The target is Avd, a bacterial diversity-generating retroelement protein.

Target sequence: MKESPIFVKTYDYTKWLLEHTIKFPKSQRFVMAKRVEEAALNFHDLLLLAVKEDKDKKAVLNQASFELERLKHYMRLCKDLNIISLNQYEFSSKEIVGIGRLLGGWLKKLQ

Starting nanobody, numbered sequentially along the chain: EVQLVESGGGLVQPGGSLRLSCAASGRDVFGYLRGWFRQAPGKGRELVASIGFFVGLKYYPDSVEGRFTISRDNAKRMVYLQMNSLRAEDTAVYYCAALYPPVGGGPSDYWGQGTQVTVSS

A model of the two together, with the target as the first chain:
């Protein structure tokens, strides 16, 4: 697996996210910025593990799916609290959905 | 490049403990997920523990959860696996690994030579 679309999209999204969380209000950096950053980074780490793990791949990907859902909910909350703009939220939502479709396809192939 | 060297393997009775160490030398393993895998005779290599690079998320399959603990010391370039309550089915060659995302132009994965763990009465 040389150039997996899910890894490319996850890397690009995570880069975008970190570039924006640095701009979060100071009051939110220890709570909301940390939460969204951790979810995205955990998701990336779990995807990597799933590629390298043969036996437990489905369990690892299910945990990755949980992290992606957490990220989705935290980004919705960031929009509702006006920490990010509507345009930023719409971009984030579109990217998360795209990543989720790729993850869902991967999980289907394992059944 | 990067060399990974495992140590701490050996023969131990059921219920016993061992601590495996993985030393990294050569260039830095920045951005790598670190893990321990094992391979018993006639079986595929399987994950027993991993620790994420960024947040340090630890993952264990059910077969070792609660018995094995992965940890790292970045200053010493070390990764450890504490194995408690060992069982005969834990007998395997244990490998440490530094794993990198499968992206174009990225560095290769690195694997140690393995260290034998034998659990026998």
């Amino acid at each position: 697996m040389k150039e997996s679309p899910i890894f490319v999209k996850t890397y690009d999204y995570t880069k975008w996210l970190l570039e924006h969380t640095i701009k979060f209000p100071k009051s939110q950096r220890f709570v909301m910025a940390k939460r969204v950053e951790e979810a995205a980074l955990n998701f990336h780490d779990l995807l990597l593990l799933a590629v390298k793990e043969d036996k437990d791949k489905k369990a690892v990907l299910n945990q990755a799916s949980f992290e992606l859902e957490r990220l989705k909910h935290y980004m919705r909350l960031c929009k509702d609290l006006n920490i990010i703009s509507l345009n930023q939220y719409e971009f984030s939502s579109k990217e998360i959905v795209g990543i989720g479709r790729l993850l869902g396809g991967w999980l289907k192939k394992l059944q | 490049e990067v060399q990974l060297v495992e140590s701490g393997g050996g023969l131990v009775q059921p219920g016993g403990s061992l601590r495996l160490s993985c030393a990294a030398s050569g260039r830095d393993v920045f951005g790598y997920l670190r893990g321990w895998f094992r391979q018993a005779p006639g079986k595929g290599r399987e994950l027993v523990a991993s620790i994420g690079f960024f947040v340090g998320l630890k993952y264990y399959p059910d077969s070792v959860e609660g018995r094995f603990t992965i940890s790292r010391d970045n200053a010493k370039r070390m990764v450890y696996l504490q194995m408690n309550s060992l069982r005969a089915e834990d007998t395997a060659v244990y490998y440490c690994a530094a794993l990198y995302p499968p992206v174009g132009g990225g560095p290769s994965d690195y694997w140690g030579q393995g260290t034998q763990v034998t659990v026998s009465s």

All structures and binding outcomes described here are computed predictions, not measurements.

## Variant 1: P102G

What happens when the binder's CDR3 takes the mutation P102G?

Result: It is predicted to be very harmful. P102 rests against the target's F7, and with glycine the model cannot place the binder reliably. Proline offers a nonpolar ring and restrains the backbone, so losing either property could matter. The starting sequence remains the working design.

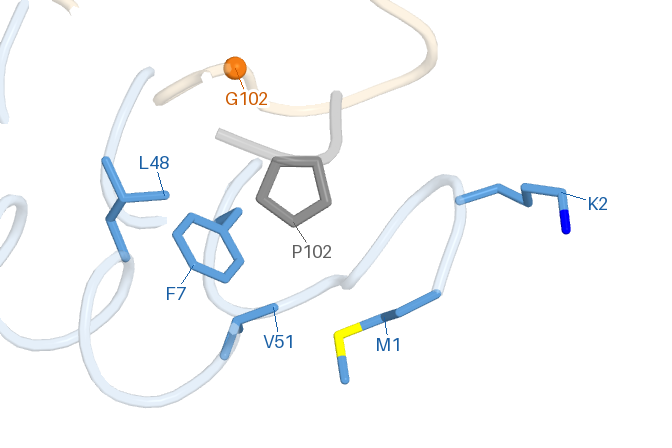
P102G laid onto the earlier pose near the target's F7, L48 and V51, with the old side chain gray, the new one orange and target residues blue. Dashes in these pictures mark polar contacts in a single prediction; the text follows the consensus of the predictions, so the two can differ.

## Variant 2: F53H and Y59R

How does CDR2 respond to F53H together with Y59R?

Result: The variant ranks lower and is set aside. F53 only grazes the target's D45, whereas Y59 lies against target residues L49, V60 and Q63 and hydrogen-bonds to D56. The variant has no dependable pose. Arginine may be a poor substitute for a ring on that largely nonpolar patch, but neither mutation is tested alone.

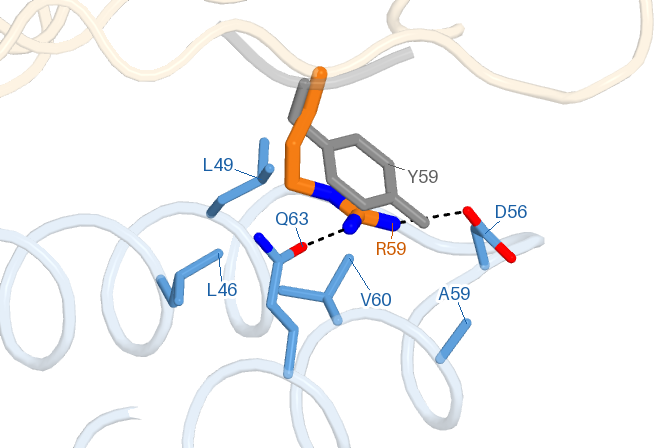
Y59R beside the target's L49, D56, V60 and Q63.

## Variant 3: L99I

Does it matter if CDR3 swaps leucine for its isomer, with L99I?

Result: The mutation is predicted to be deleterious. L99 leans on the target's K52, and with isoleucine the binder's placement becomes uncertain. Isoleucine branches closer to the backbone, which suggests that shape matters here as well as hydrophobicity.

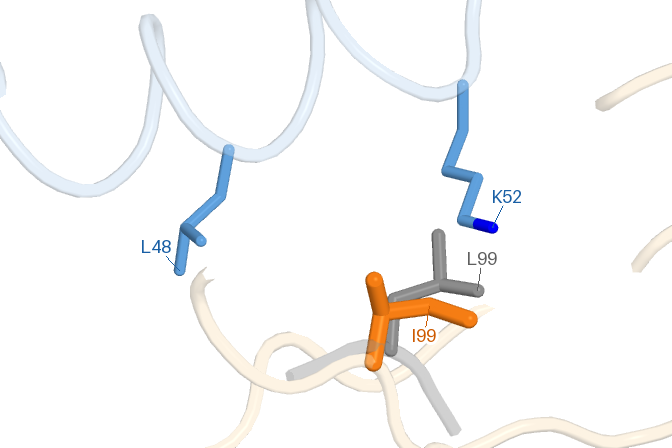
L99I near the target's L48 and K52.

## Variant 4: V55A and Y100R

What about V55A in CDR2, combined with Y100R in CDR3?

Result: By the model, this variant is less likely to bind. V55 contacts the target's E38 and L41, while Y100 just brushes its L48 and K52. No trustworthy complex emerges. Alanine may leave a gap, or arginine may be repelled by the target's K52, and the two effects cannot be separated.

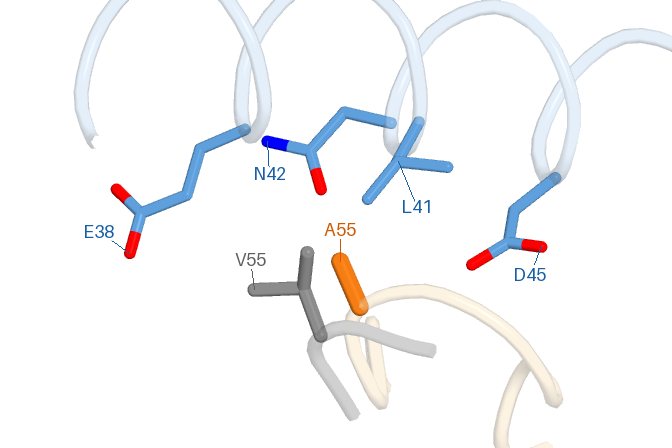
V55A with the target's E38, L41, N42 and D45.

## Variant 5: V55Q and P102L

How does the binder fare with V55Q and P102L?

Result: The pair is predicted to be harmful. The model no longer settles on a pose, so neither V55's contacts with the target's E38 and L41 nor P102's with its F7 have a clear replacement. Glutamine may be too long for a compact site, and leucine gives up proline's restraint. Either could be responsible.

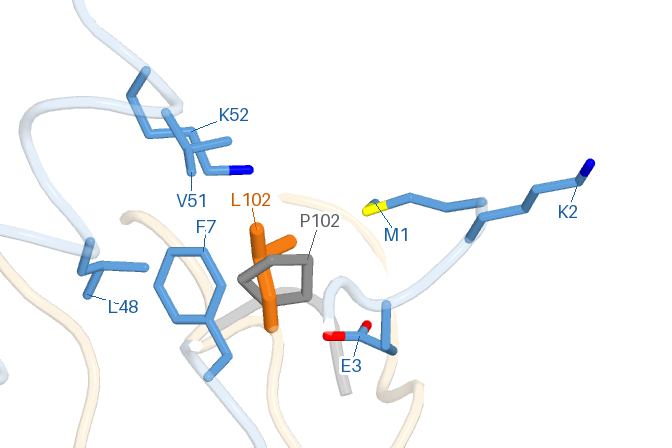
P102L among target residues including F7, L48 and V51.

## Variant 6: S50Q

What does S50Q do at the base of CDR2?

Result: It ranks far lower than the working design. S50 sits against the target's L49, which the binder's L33, L47 and Y59 also touch. With glutamine, the predicted docking is unreliable. A long polar side chain probably has no room in this crowded, nonpolar spot.

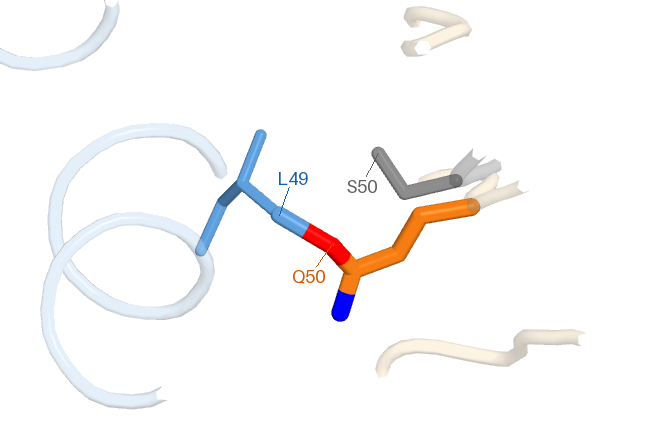
S50Q next to the target's L49.

## Variant 7: Y100W

Does a larger aromatic ring in CDR3, through Y100W, change anything?

Result: The mutation is predicted to be neutral. Tryptophan, like tyrosine, only skims the target's L48 and K52, so the extra ring surface appears to go unused. The working design keeps Y100.

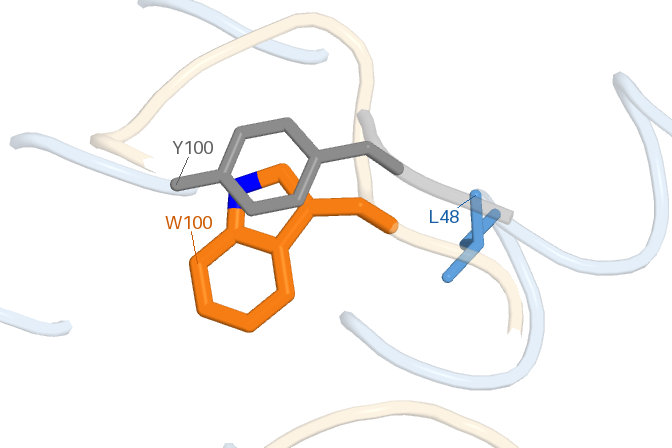
Y100W near the target's L48.

## Variant 8: G52S and F54P

What follows from G52S and F54P, both in CDR2?

Result: The model rates the variant as less likely to bind. G52 makes a glancing contact with the target's D45, and F54 covers its L41. Afterward, the binder has no well-defined position. Proline removes an aromatic partner for that leucine, and serine adds bulk where there was none. Both could also distort the loop.

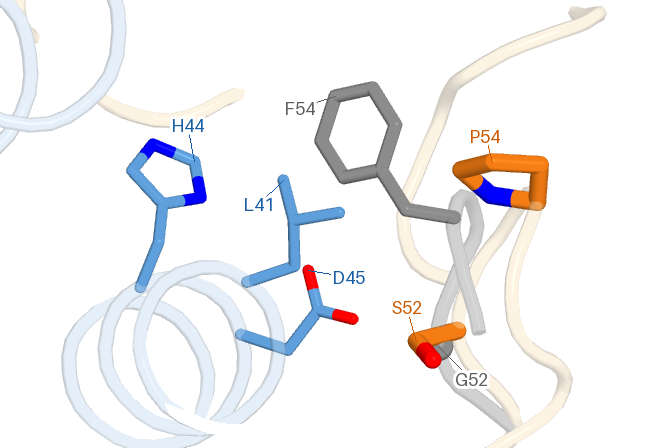
F54P and G52S laid onto the earlier pose, with the target's L41, H44 and D45.

## Variant 9: P107I

What is the effect of P107I, later in CDR3?

Result: It is predicted to be harmless, though no help. Neither proline nor isoleucine keeps steady contact with the target in this design, which plausibly explains the indifference. P107 stays.

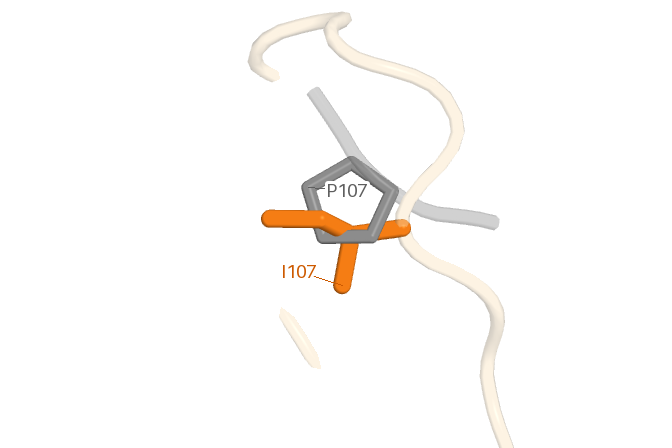
P107I, with no target residue close enough to be drawn.

## Variant 10: G52A

How much difference does a single methyl group make in CDR2, with G52A?

Result: The variant ranks lower. G52 hardly meets the target's D45, yet alanine leaves the pose in doubt, so the contacts explain little. The loop may need glycine's backbone freedom or the space it leaves, which would also fit the variant containing G52S.

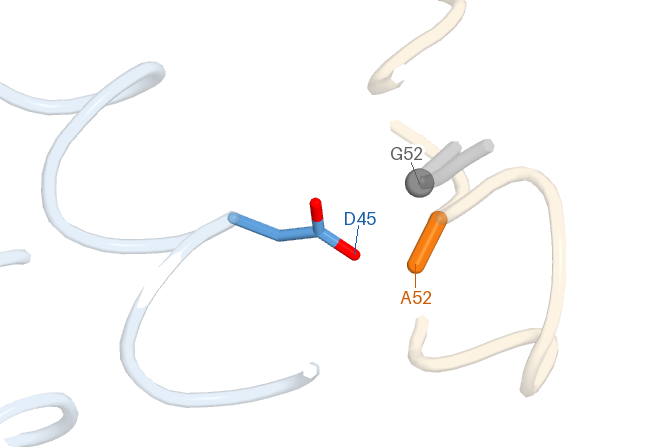
G52A beside the target's D45.

## Variant 11: L99N and G104N

What if CDR3 receives two asparagines, through L99N and G104N?

Result: Together they are predicted to be strongly deleterious. L99 lies along the target's K52, and G104 has only faint contact with its K2 and E3. The model finds no convincing arrangement for the variant. Given L99I, losing the leucine is a reasonable suspect, although replacing glycine may also strain the loop.

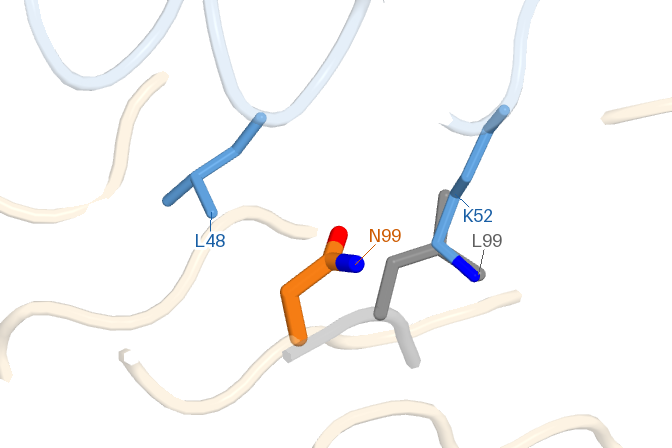
L99N with the target's L48 and K52.

## Variant 12: Y59R and Y100Q

How does Y59R in CDR2 fare when paired with Y100Q in CDR3?

Result: This binder is much less likely to bind, by the model. Its placement is unresolved, and it lacks both the ring that meets the target's L49, V60 and Q63 and the one that grazes L48 and K52. Both variants with Y59R rank lower, which points toward Y59, but each carries a second mutation.

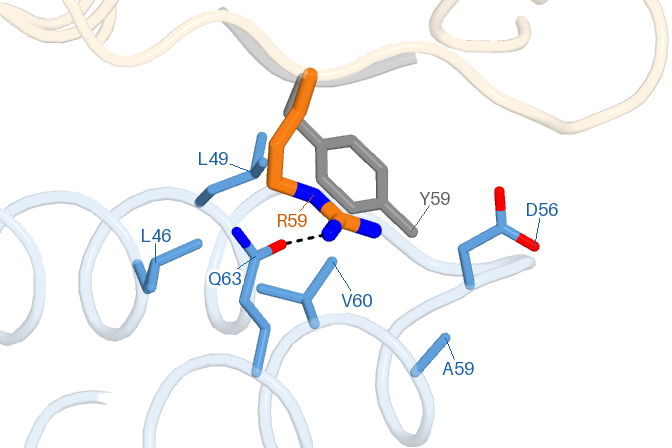
Y59R among the target's L46, L49, D56, V60 and Q63.

## Variant 13: V55T and L57V

What comes of V55T and L57V, close together in CDR2?

Result: The combination ranks much lower. V55 meets the target's E38 and L41, and L57 meets its N42 and L46. The variant cannot be positioned with confidence. Threonine keeps roughly valine's shape, whereas valine is shorter than leucine and may fail to reach the target's L46. This pair alone cannot assign the cause.

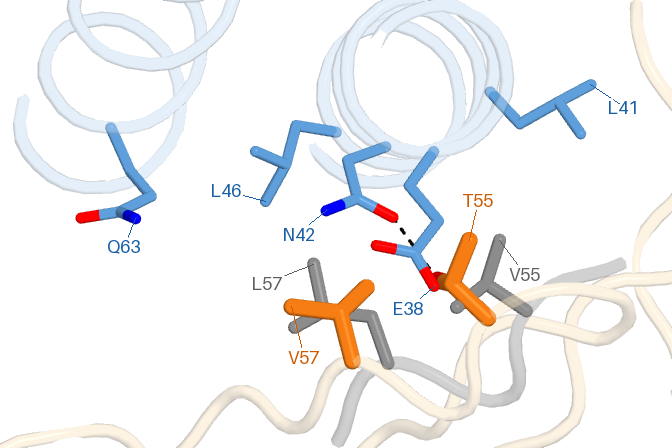
V55T and L57V with the target's E38, L41, N42 and L46.

## Variant 14: P101L and V103P

What happens when CDR3 loses one proline and gains another, with P101L and V103P?

Result: The pair is predicted to be beneficial and enters the working design. P101 touches the target's F7 and L48; L101 keeps both and extends to T10, Y11 and H44. V103 only brushes the target's K2 and F7, while P103 rests on its Y11.

The loop appears to rearrange. The binder's P107 now meets the target's F7 and V51, while P102 loses its hold on F7. Elsewhere, the binder's Y59 loses its hydrogen bond to the target's D56. Fuller coverage of a largely hydrophobic patch probably outweighs these losses, though the credit belongs to the mutations jointly.

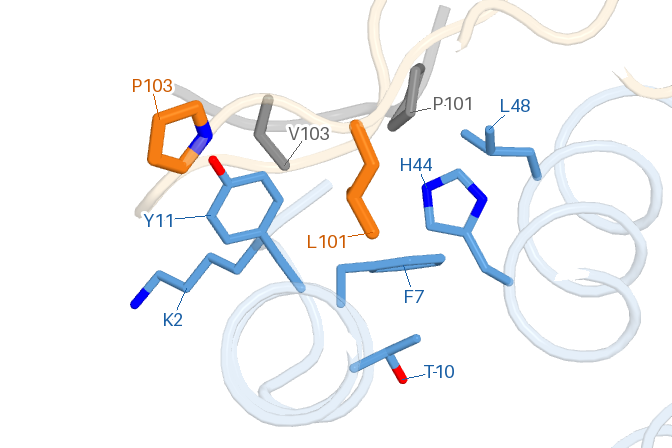
P101L and V103P with the target's F7, T10, Y11, H44 and L48.

## Variant 15: V55T

What does V55T do by itself in the new working design?

Result: It is predicted to be helpful and is carried forward. T55 retains valine's contacts with the target's E38 and L41, and now also touches and hydrogen-bonds to its N42. A hydroxyl on a valine-like frame seems to suit this partly polar site. That casts suspicion on L57V in variant 13, although CDR3 differs between the two tests.

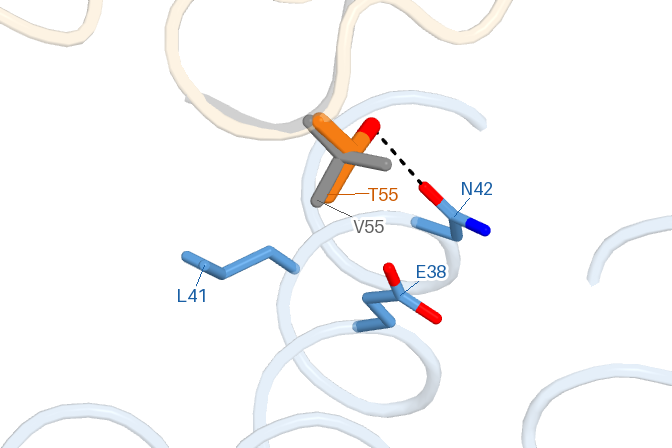
V55T beside the target's E38, L41 and N42.

## Variant 16: L99D and D109G

What if CDR3's aspartate is relocated, through L99D and D109G?

Result: The change is predicted to be very harmful. Both original residues press against the target's K52, and D109 forms a salt bridge with it. The variant yields no reliable pose. A nearby negative charge apparently cannot replace an arrangement that serves both the lysine's hydrocarbon stem and its charged tip.

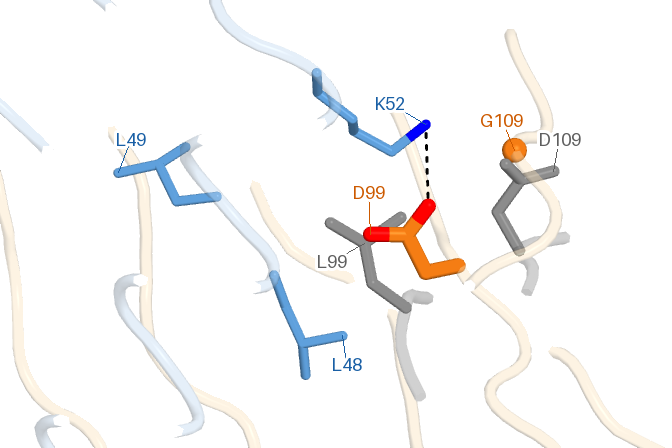
L99D and D109G with the target's L48, L49 and K52.

## Variant 17: P107I

How does P107I behave in the current CDR3?

Result: This time it ranks lower, so P107 is kept. Proline now contacts the target's F7, L48 and V51, and isoleucine reaches the same residues. However, the binder's L101 loses the target's T10, and added contacts from the binder's E46 and Y59 to the target's K55 and Q63 do not appear to compensate. Proline may help shape the loop, a role that could matter more now that this position meets the target.

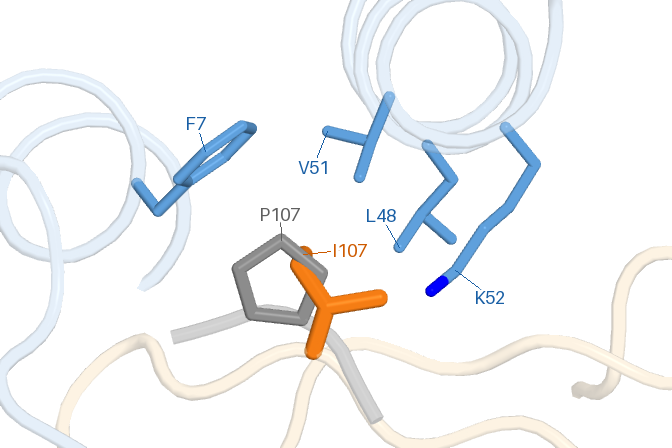
P107I with the target's F7, L48, V51 and K52.

## Variant 18: P102L

What does P102L do on its own?

Result: The binder becomes less likely to bind, by the model. Proline and leucine both make only marginal contact with the target's Y11, but the neighboring binder residue L101 again loses the target's T10. P102 probably helps hold the loop in shape, an interpretation that also fits P102G and variant 5.

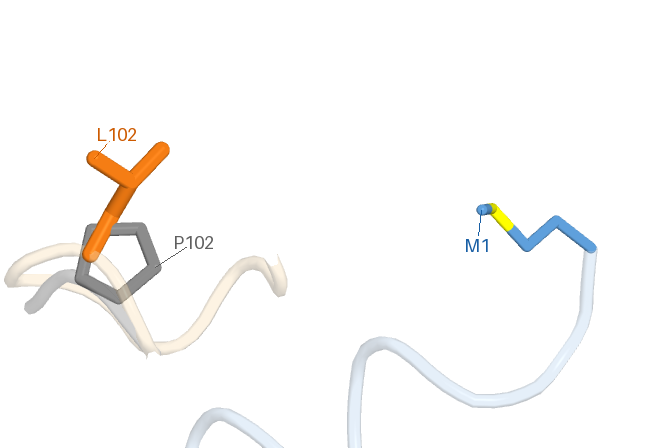
P102L near the target's M1.

## Variant 19: L57K and P102L

What happens when L57K in CDR2 accompanies P102L?

Result: The variant is predicted to be deleterious. K57 keeps leucine's contact with the target's N42 but loses L46, and L102 has no steady target contact. The binder's L47, T55 and Y59 lose their packing against the target's E53, N42 and L49, respectively. In exchange, the binder's R45 gains hydrogen bonds to the target's D54, and its E46 settles against the target's K55. Lysine seems a poor partner for the target's L46, but P102L already ranks lower alone, so the cost of L57K is uncertain.

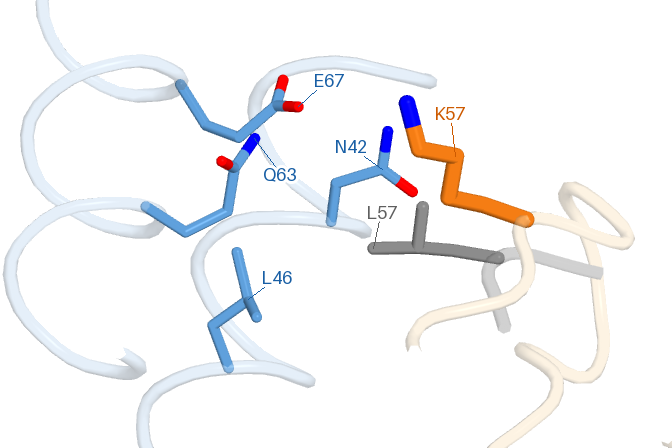
L57K with the target's N42, L46, Q63 and E67.

## The resulting design

The best design overall is variant 15, which carries V55T, P101L and V103P. It ranks far higher than the starting nanobody, and its predicted interface is confident.

Final sequence: EVQLVESGGGLVQPGGSLRLSCAASGRDVFGYLRGWFRQAPGKGRELVASIGFFTGLKYYPDSVEGRFTISRDNAKRMVYLQMNSLRAEDTAVYYCAALYLPPGGGPSDYWGQGTQVTVSS

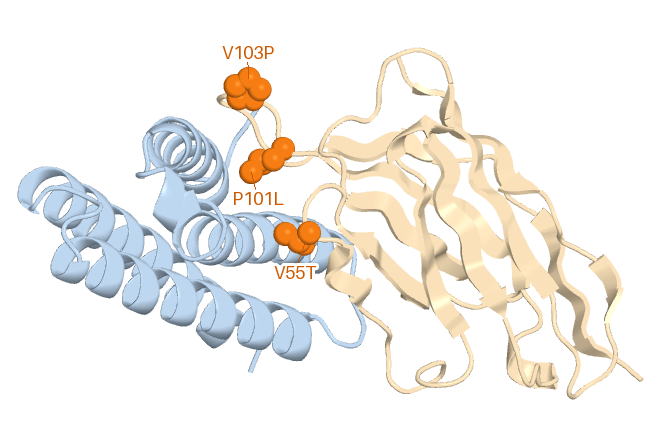
The final complex, with the target pale blue, the binder pale orange and side chains that differ from the start shown as orange spheres.

## What Avd wants from a binder

The predictions favor nonpolar coverage of the target's helical face. In CDR3, L101 spans the target's F7, T10, Y11, H44 and L48, with P103 on Y11 and P107 on F7, L48 and V51. Proline is also preferred at binder position 102, probably for loop shape. The target's L49 is surrounded by the binder's L33, L47, small S50 and aromatic Y59, while the binder's F54 and L57 cover the target's L41 and L46.

Polar groups are favored where they have a specific partner. The binder's T55 hydrogen-bonds to the target's N42, and its E46 pairs with the target's K55. The target's K52 is met by the binder's L99 and F37 for packing and D109 for charge.

The predictions argue against enlarging the binder's S50 or G52 and against replacing L99, P102 or, in the final loop, P107. Shortening L57 or putting positive charge at binder positions 57 and 59 also looks unfavorable, although that evidence comes only from paired mutations. Extra aromatic bulk at binder position 100 brings no predicted gain.